# Mutations in a minibinder against an AraC family regulator

The starting design is a 94-residue helical minibinder that rests its first and fourth helices against a mostly helical surface of its target, an AraC family transcriptional regulator with an amidase-like domain. All structures and effects on binding described here are computed, not measured.

Target sequence: MTITFLCLPGFPLAPLSLAIDALRVAEDINGTPALDWQTVSEDGGAVVSSSGLSLTPAGALATVTRSDVLLTFAAADGGFAQPAASNATLRRLLRQGGKVGAVNGAIFALARSGLFDGVRCSVHFTYADAVREGFPRLEVCPTLFCEDRGRISISGAAAVFEYMLALIAQHTSAEIAVEVACRFQHATQRSEGAPQLLPGHSRNQTRDMLPRPIREAVQFFADHLEDRVLIQDAADLVGLSLRQFERIFKQEMATTPGAYYRQLRLDAARQKVLHTETPLSEVAFSVGYETASAFNAIYRRTYGRSPSADRADPQRSRANAALRDHALPQRPALTLAAE

Starting binder sequence: SKNRRFTEAMAAAYIALRMGEPNAPEAIGELEEEFKGYGPNPDMDEFIALLKEEADLQRKGEKKDFDASIAGRRRLLQLMVNIYQQLKAEDAAS

In silico complex, binder last:
């Protein structure tokens, strides 16, 4: 069984790494390779991910003679540099009985190829309207991933891992797939216990897994923690109506933009409480609270301790924050902004 | 062993559901049959209940199902891992 990971410029590194690591862990458990995999780029050259890290692939897409599954990783605004040649290779792989898939934003590149005309597709909800508008012959479906007539669609990074578990179960055993999930659950639990949510960089999600408007809005909020910006300003920045912005933000982030922004400011203030000697009244003012008493009340309600108590025993405070249900993102450590 | 059969039935039902296979109801039924060999187990009860709920939503094909069960999907995977670890530990102790 052979799997090919096609990486286009701007591809999301974390979902790719998760897919590869799932296969490597399955091989370790199985004791022998049952699922052979390779990475390719269109021309065989190195490809820069959305995070700026470079991948050196095993070869060019055109050199792939057979693949049982080919998964394409790309940015939503990305595409094939040589669409005619690349589409011909993908159509040949399909004719040979292989399957061709789009991961997250790659759905646009593969939809433009015509390969997905008339099939059911799982897409991230922020892409759904654009896919329906731009590619009316695709049928958007409500599943995490979908396979229809040899076409695979995977709506986000969480869906990649679950799709890899399905492949592992089918080509090794159900027990090996569950053991892989167990090992990844254990590693994820350690991550949840270590990191706190910090502005723009501390969520269990990477920037490149979030839909672009939400990622830009999150960055905008993170850049204005000491300024008073309106939620309307964020909506205007990303080119959405306030109503659309609030709906999409809540659906993606499981909270309203206002609540998210307030929590970001409070988390930033907590870092100053825990890690600086800045007077607590100055901390409150620096993140836009008009009075120290308003700041102290909200802080205690959120973290279970006053700012002064937190500063006196920061190790105990961090441990308590990590254990509270509402202090965790509404997405556990297997956190996938795009699903 | 009984625990190996349950693990295989659990994973088969989970995979059939995630792949959207038409046999997902049969796979869930096989899992329920294996569950009869166990005493009370809250994780197994919840896992089977969530599988049935998700299978029913997929059968209906409604738009609200597009965003449904994000928490249920995470819970389903977590339950499968927890059940597997319980059964593995039980087998190791015998």
């Amino acid at each position: 069984m052979t799997i090919t990971f096609l990486c286009l410029p701007g591809f999301p590194l974390a979902p790719l790494s998760l897919a590869i690591d799932a296969l490597r862990v399955a091989e370790d458990i199985n004791g022998t390779p049952a699922l052979d995999w390779q990475t390719v780029s269109e021309d065989g050259g190195a490809v820069v991910s959305s995070s700026g890290l470079s991948l050196t692939p095993a070869g060019a897409l055109a050199t792939v003679t057979r693949s049982d599954v080919l998964l394409t990783f790309a940015a939503a605004d990305g595409g094939f540099a040589q669409p005619a040649a690349s589409n011909a290779t993908l159509r040949r792989l399909l004719r040979q009985g292989g399957k061709v898939g789009a991961v997250n934003g790659a759905i646009f590149a593969l939809a433009r190829s015509g390969l997905f005309d008339g099939v059911r597709c799982s897409v991230h909800f922020t892409y759904a309207d654009a896919v329906r508008e731009g590619f009316p012959r695709l049928e958007v479906c409500p599943t995490l991933f979908c396979e229809d007539r040899g076409r695979i669609s995977i709506s986000g990074a969480a869906a990649v891992f679950e799709y890899m578990l399905a492949l592992i179960a089918q080509h090794t055993s159900a027990e090996i797939a569950v053991e892989v999930a167990c090992r990844f659950q254990h590693a994820t639990q350690r991550s949840e216990g270590a990191p706190q949510l910090l502005p723009g960089h501390s969520r269990n999600q990477t920037r490149d897994m979030l839909p672009r408007p939400i990622r830009e809005a999150v960055q905008f909020f993170a850049d204005h923690l000491e300024d008073r910006v309106l939620i309307q300003d964020a909506a205007d920045l990303v080119g959405l109506s306030l109503r659309q912005f609030e709906r999409i933000f809540k659906q993606e982030m499981a909270t309203t933009p206002g609540a998210y922004y307030r929590q970001l400011r409070l988390d930033a203030a907590r870092q100053k409480v825990l890690h600086t000697e800045t007077p607590l009244s100055e901390v409150a003012f620096s993140v836009g609270y008009e009075t120290a008493s308003a700041f102290n009340a909200i802080y205690r309600r959120t973290y279970g301790r006053s700012p002064s108590a937190d500063r006196a025993d920061p190790q105990r405070s961090r441990a308590n924050a990590a254990l509270r249900d509402h202090a965790l993102p509404q997405r556990p450590a297997l956190t996938l902004a795009a699903e | 062993s009984k625990n190996r059969r349950f693990t295989e039935a659990m994973a088969a039902a989970y995979i059939a559901l995630r792949m959207g296979e038409p046999n997902a109801p049969e796979a869930i039924g096989e899992l329920e049959e294996e569950f009869k060999g166990y005493g009370p187990n809250p994780d197994m009860d919840e896992f089977i209940a969530l599988l049935k709920e998700e299978a029913d939503l997929q059968r209906k094909g409604e738009k609200k199902d597009f965003d449904a069960s994000i928490a249920g999907r995470r819970r389903l995977l977590q339950l499968m891992v927890n059940i597997y670890q319980q059964l593995k530990a039980e087998d190791a102790a015998s």

On binder helix 1, Tyr14 and Arg18 make polar contacts with target Glu162, while Ala11, Ile15 and Met19 cover nearby alanines and aromatic residues. Helix 4 runs from Phe66, against target His124 and Phe125, to Met80, Val81, Tyr84, Gln85 and Lys88, which line the target helix between Val178 and Gln185. This design is the first lead.

## E62M + Q78L

Binder Glu62, in a loop, grazes target Pro142, and Gln78 on helix 4 hydrogen-bonds to target Gln185. The candidate comes out level with the current lead in the prediction and is not kept. Met62 still grazes Pro142, while Leu78 has no lasting partner, which suggests that the lost hydrogen bond contributes little.

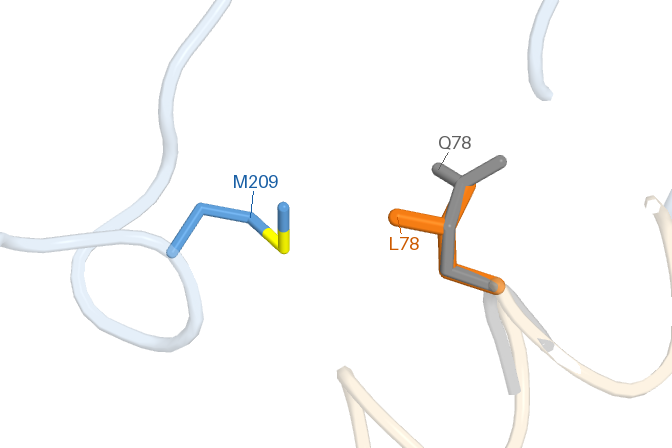
Q78L near target Met209, with the old binder laid onto the new pose, the old side chain gray, the new one orange and the target residue blue. Only one of the repeated predictions is pictured each time, with dashes for its possible hydrogen bonds; the text follows the consensus of the predictions, so the two can differ.

## K63D + R74Q

The binder's loop residue Lys63 lies near target Arg132, another positive charge, and Arg74 on helix 4 has no steady contact. The pair outperforms the current lead in silico and is carried forward. Asp63 rests against target Pro142, and Gln74 remains free. Relief of charge repulsion is a plausible cause, although neither mutation is tested alone.

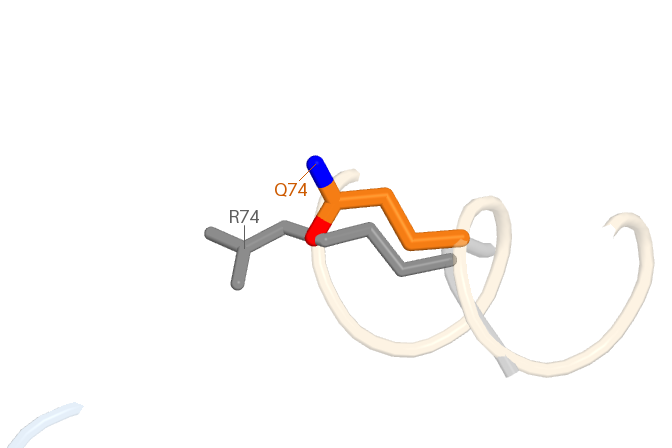
R74Q, with the old binder laid onto the new pose and no target residue close enough to draw.

## G37K + V81P

Binder Gly37 on helix 2 does not engage the target, while Val81 on helix 4 nestles against target Ala181, Cys182 and Gln185. This candidate is computed to be strongly unfavorable, and it cannot be placed reliably on the target. Proline lacks the backbone hydrogen that a helix needs and may distort helix 4, though Lys37 could also contribute.

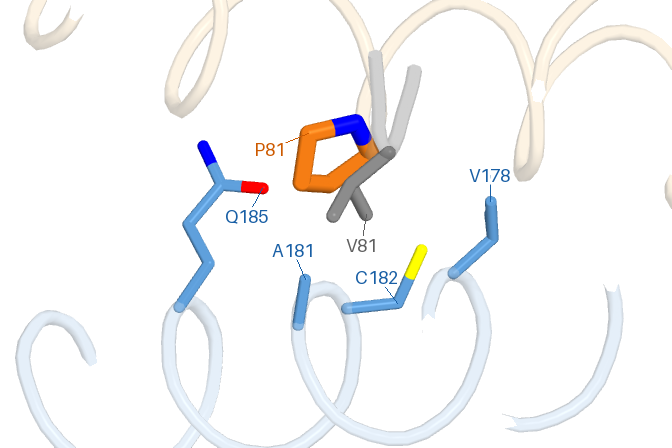
V81P with target Val178, Ala181, Cys182 and Gln185.

## Q58R + Y84L

Gln58 on binder helix 3 has no regular partner. Tyr84 on helix 4 lies across target Val178 and Glu179 and hydrogen-bonds to the latter. The candidate comes out far behind in the prediction, with no dependable binding mode. Leucine supplies neither a flat ring nor a hydroxyl, a likely cost that cannot be separated from the effect of Arg58.

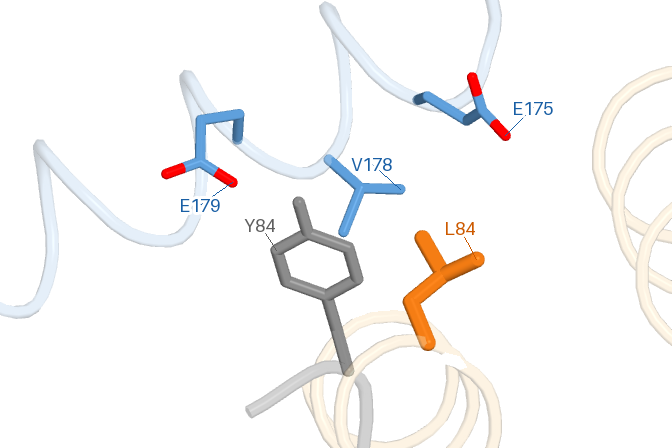
Y84L with target Glu175, Val178 and Glu179.

## D43H

Asp43, on binder helix 3, makes no sustained contact with the target. Its replacement is computed to be about neutral, and the current lead stays. His43 is equally unengaged, consistent with a position outside the interface, although binder Tyr84 now also meets target Cys182.

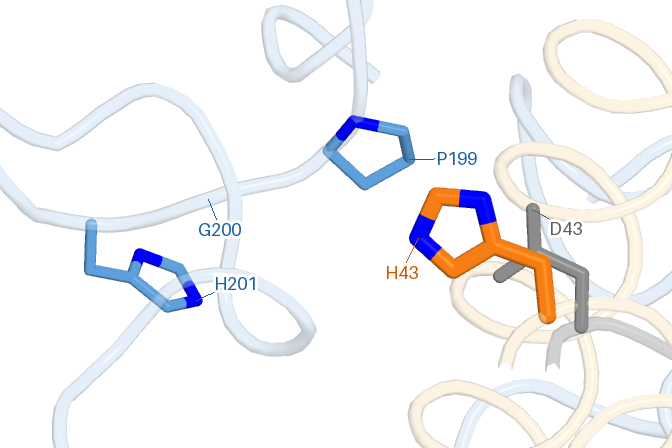
D43H with target Pro199, Gly200 and His201.

## E21I + L50P

Neither Glu21, in a binder loop, nor Leu50, on helix 3, holds a contact with the target. Together the mutations underperform in silico, and the binder's placement becomes uncertain. Direct contacts do not explain this, but a proline within helix 3 may disturb the fold that supports the binding helices.

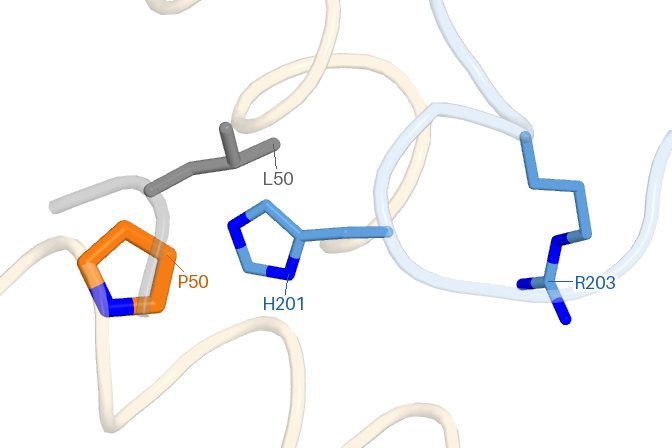
L50P with target His201 and Arg203.

## D67V + K88Y

Near opposite ends of binder helix 4, Asp67 leans on target Val218 and Lys88 forms a salt bridge with target Glu179. The prediction puts this candidate far behind the current lead and yields no trustworthy pose. Tyrosine cannot preserve the charge pair, and valine may suit the start of a helix less well than aspartate. Either could account for the loss.

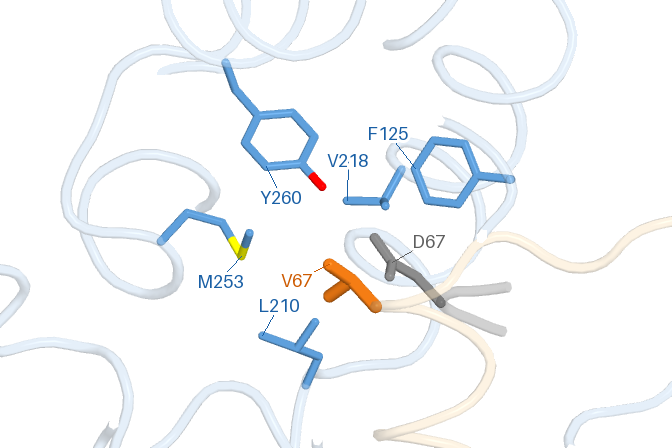
D67V with target Phe125, Leu210, Val218, Met253 and Tyr260.

## R4K + A11V

On binder helix 1, Arg4 brushes target Glu175 and Ala11 sits against target Ala174. The candidate comes out ahead in the prediction and becomes the current lead. Lys4 and Val11 keep the same partners, but the binder shifts: Met19 leaves target Ala166, Arg73 no longer packs against target Glu162, and Phe66 loses a backbone hydrogen bond to target Gln219. Valine may fill the space beside Ala174 better, though its share of the gain is not isolated.

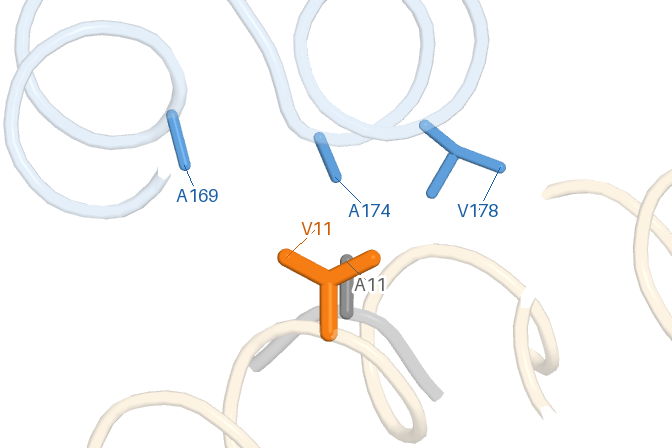
A11V with target Ala169, Ala174 and Val178.

## E8D + Y84R

Glu8 on binder helix 1 just reaches target Ala174. Tyr84 covers target Val178, Glu179 and Cys182, retaining its hydrogen bond. The combination underperforms by a wide margin in silico, and no convincing complex forms. Arginine could in principle pair with Glu179, so the result hints that charge cannot replace the tyrosine's packing, although Asp8 may also destabilize helix 1.

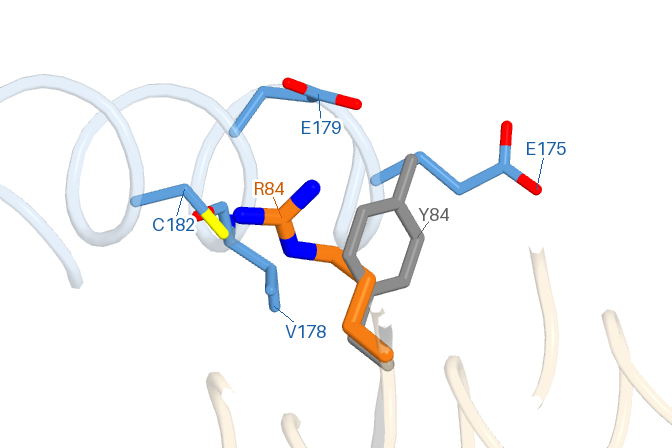
Y84R with target Glu175, Val178, Glu179 and Cys182, the variant laid onto the earlier design's pose.

## M19R + K64H

Met19 on binder helix 1 lies against target Phe145 and Tyr163, and the loop residue Lys64 skims target Pro142 and Gln219. These mutations are computed to be unfavorable. In a shifted pose, His64 hydrogen-bonds to Gln219, and binder Asp63 trades Pro142 for a salt bridge with target Arg132. Arg19 keeps Phe145 but loses Tyr163. Placing a charge on this aromatic patch may cost more than the new polar contacts return.

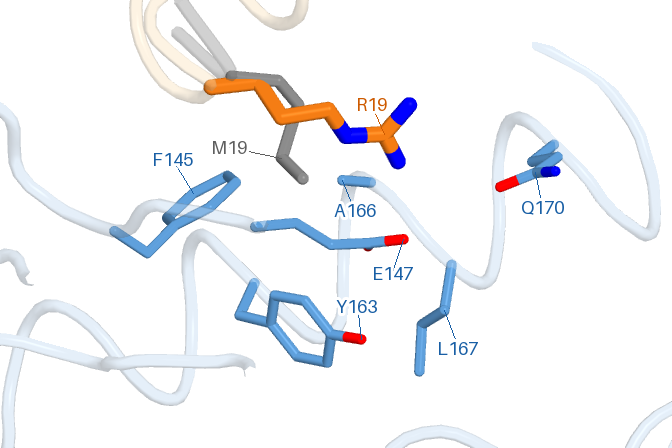
M19R with target Phe145, Glu147, Tyr163, Ala166, Leu167 and Gln170.

## Q74F

In the current lead, Gln74 on helix 4 lightly contacts target His201 and Asp208. With phenylalanine here, the candidate comes out behind in the prediction. The binder moves, and Phe74 makes only glancing contact with target Ala158 and Leu336. The ring apparently finds no pocket, whereas glutamine suits the polar neighborhood.

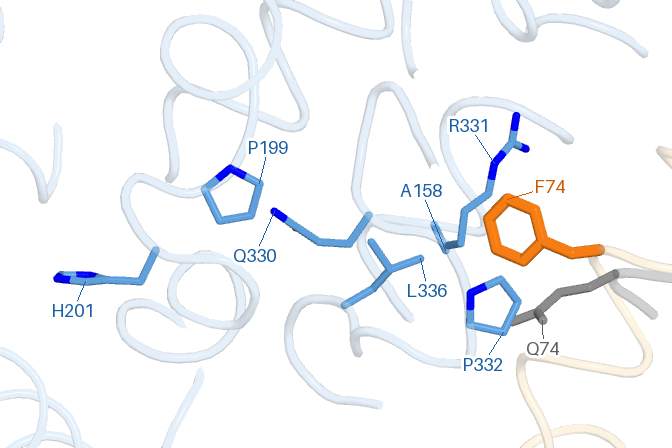
Q74F with target residues including Ala158, Pro199, His201 and Leu336.

## I15K + Y84H

Ile15 on binder helix 1 covers target Ala166, and Tyr84 retains its contacts with target Val178, Glu179 and Cys182. The computed effect is strongly unfavorable, leaving the binding mode unresolved. Lysine brings a charge to a nonpolar spot, and histidine is shorter and more polar than tyrosine, so both may contribute.

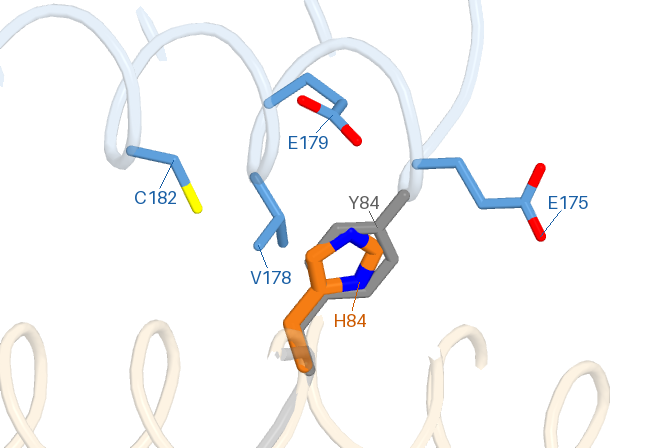
Y84H with target Glu175, Val178, Glu179 and Cys182, the variant laid onto the earlier design's pose.

## S69Q

Ser69 on binder helix 4 has no consistent partner on the target. The glutamine candidate outperforms the current lead in silico and replaces it. Gln69 just reaches target Pro142 and Leu144. As the pose adjusts, binder Arg18 leaves target Phe145 and packs against Glu162, while binder Met19 gains target Glu162 and Ala166. Because the glutamine's own contacts are light, the benefit may come from this reseating of helix 1.

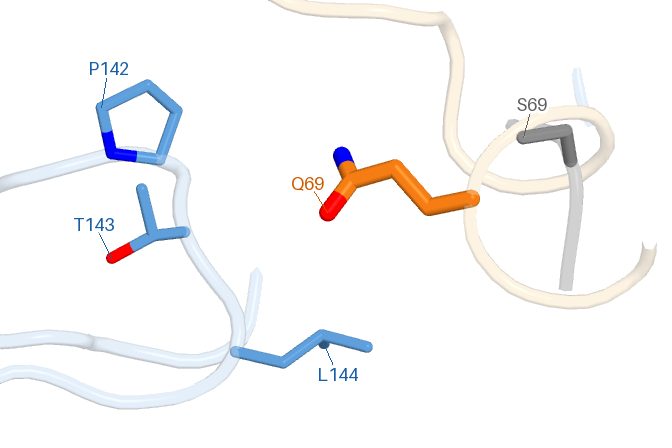
S69Q with target Pro142, Thr143 and Leu144.

## V11W + F66N

Binder Val11 on helix 1 meets target Ala174. Phe66 on helix 4 lies against target Phe125 and Gln219, with its backbone hydrogen bond to Gln219 present again. The candidate falls far behind in the prediction. In an altered pose, Trp11 spreads over target Leu165, Ala169, Ala174, Ala177 and Val178, while Asn66 touches target Phe125 and Ala222 and hydrogen-bonds to Gln219.

Binder Arg18 and Met19 lose the packing gained with S69Q, and binder Glu62 approaches the like-charged target Asp223. Tryptophan may displace helix 1 despite its broader contact, and asparagine may be a poor substitute for a ring beside Phe125.

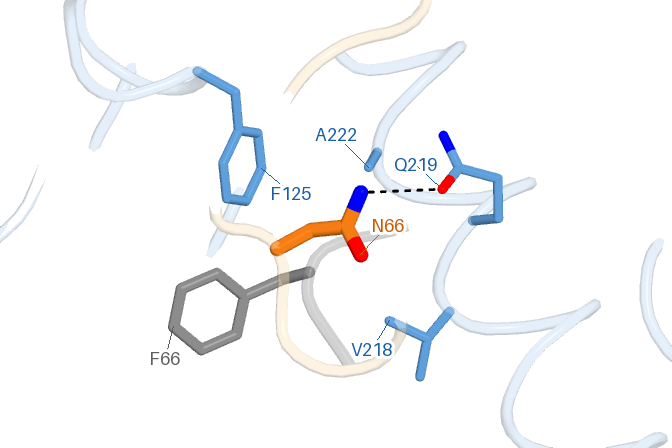
F66N with target Phe125, Val218, Gln219 and Ala222, the old binder laid onto the new pose.

## R4K + A11V + K63D + S69Q + R74Q

The best design in the series combines these mutations and comes out far ahead of the start in the prediction, with a confidently modelled interface.

Final binder sequence: SKNKRFTEAMVAAYIALRMGEPNAPEAIGELEEEFKGYGPNPDMDEFIALLKEEADLQRKGEDKDFDAQIAGRQRLLQLMVNIYQQLKAEDAAS

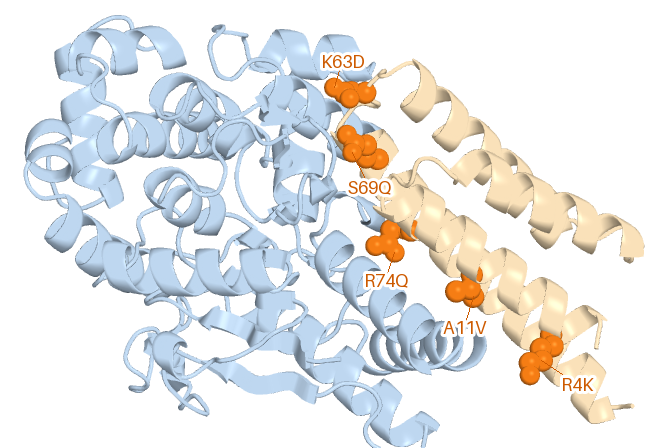
The final complex, with the target pale blue, the binder pale orange and the side chains that differ from the start as orange spheres.

## What the predictions favor against this target

The predictions favor two intact binder helices that combine nonpolar packing with polar partners for the target's acidic residues. On helix 1, moderately sized hydrophobic side chains fit: Val11 on target Ala174, Ile15 on Ala166, and Met19 on Phe145 and Tyr163. Target Glu162 is met by a hydrogen bond from binder Tyr14, packing from Arg18 and a salt bridge from Arg73.

On helix 4, the favored design keeps aromatic Phe66 beside target Phe125, and Met80, Val81 and Tyr84 along the target helix bearing Val178 and Cys182. Binder Tyr84 and Lys88 supply a hydroxyl and a positive charge for target Glu179. Every candidate lacking Tyr84 is computed to be far worse, although each carries another mutation. Glutamine is preferred to serine at binder position 69 and to phenylalanine at 74, where it ultimately hydrogen-bonds to target Asp208.

With the caution that paired mutations obscure individual effects, the predictions disfavor proline within binder helices, positive charge at positions 15, 19 and 63, and a bulky residue at 11 combined with loss of the ring at 66. Added contacts alone do not ensure better predicted binding when established packing is lost.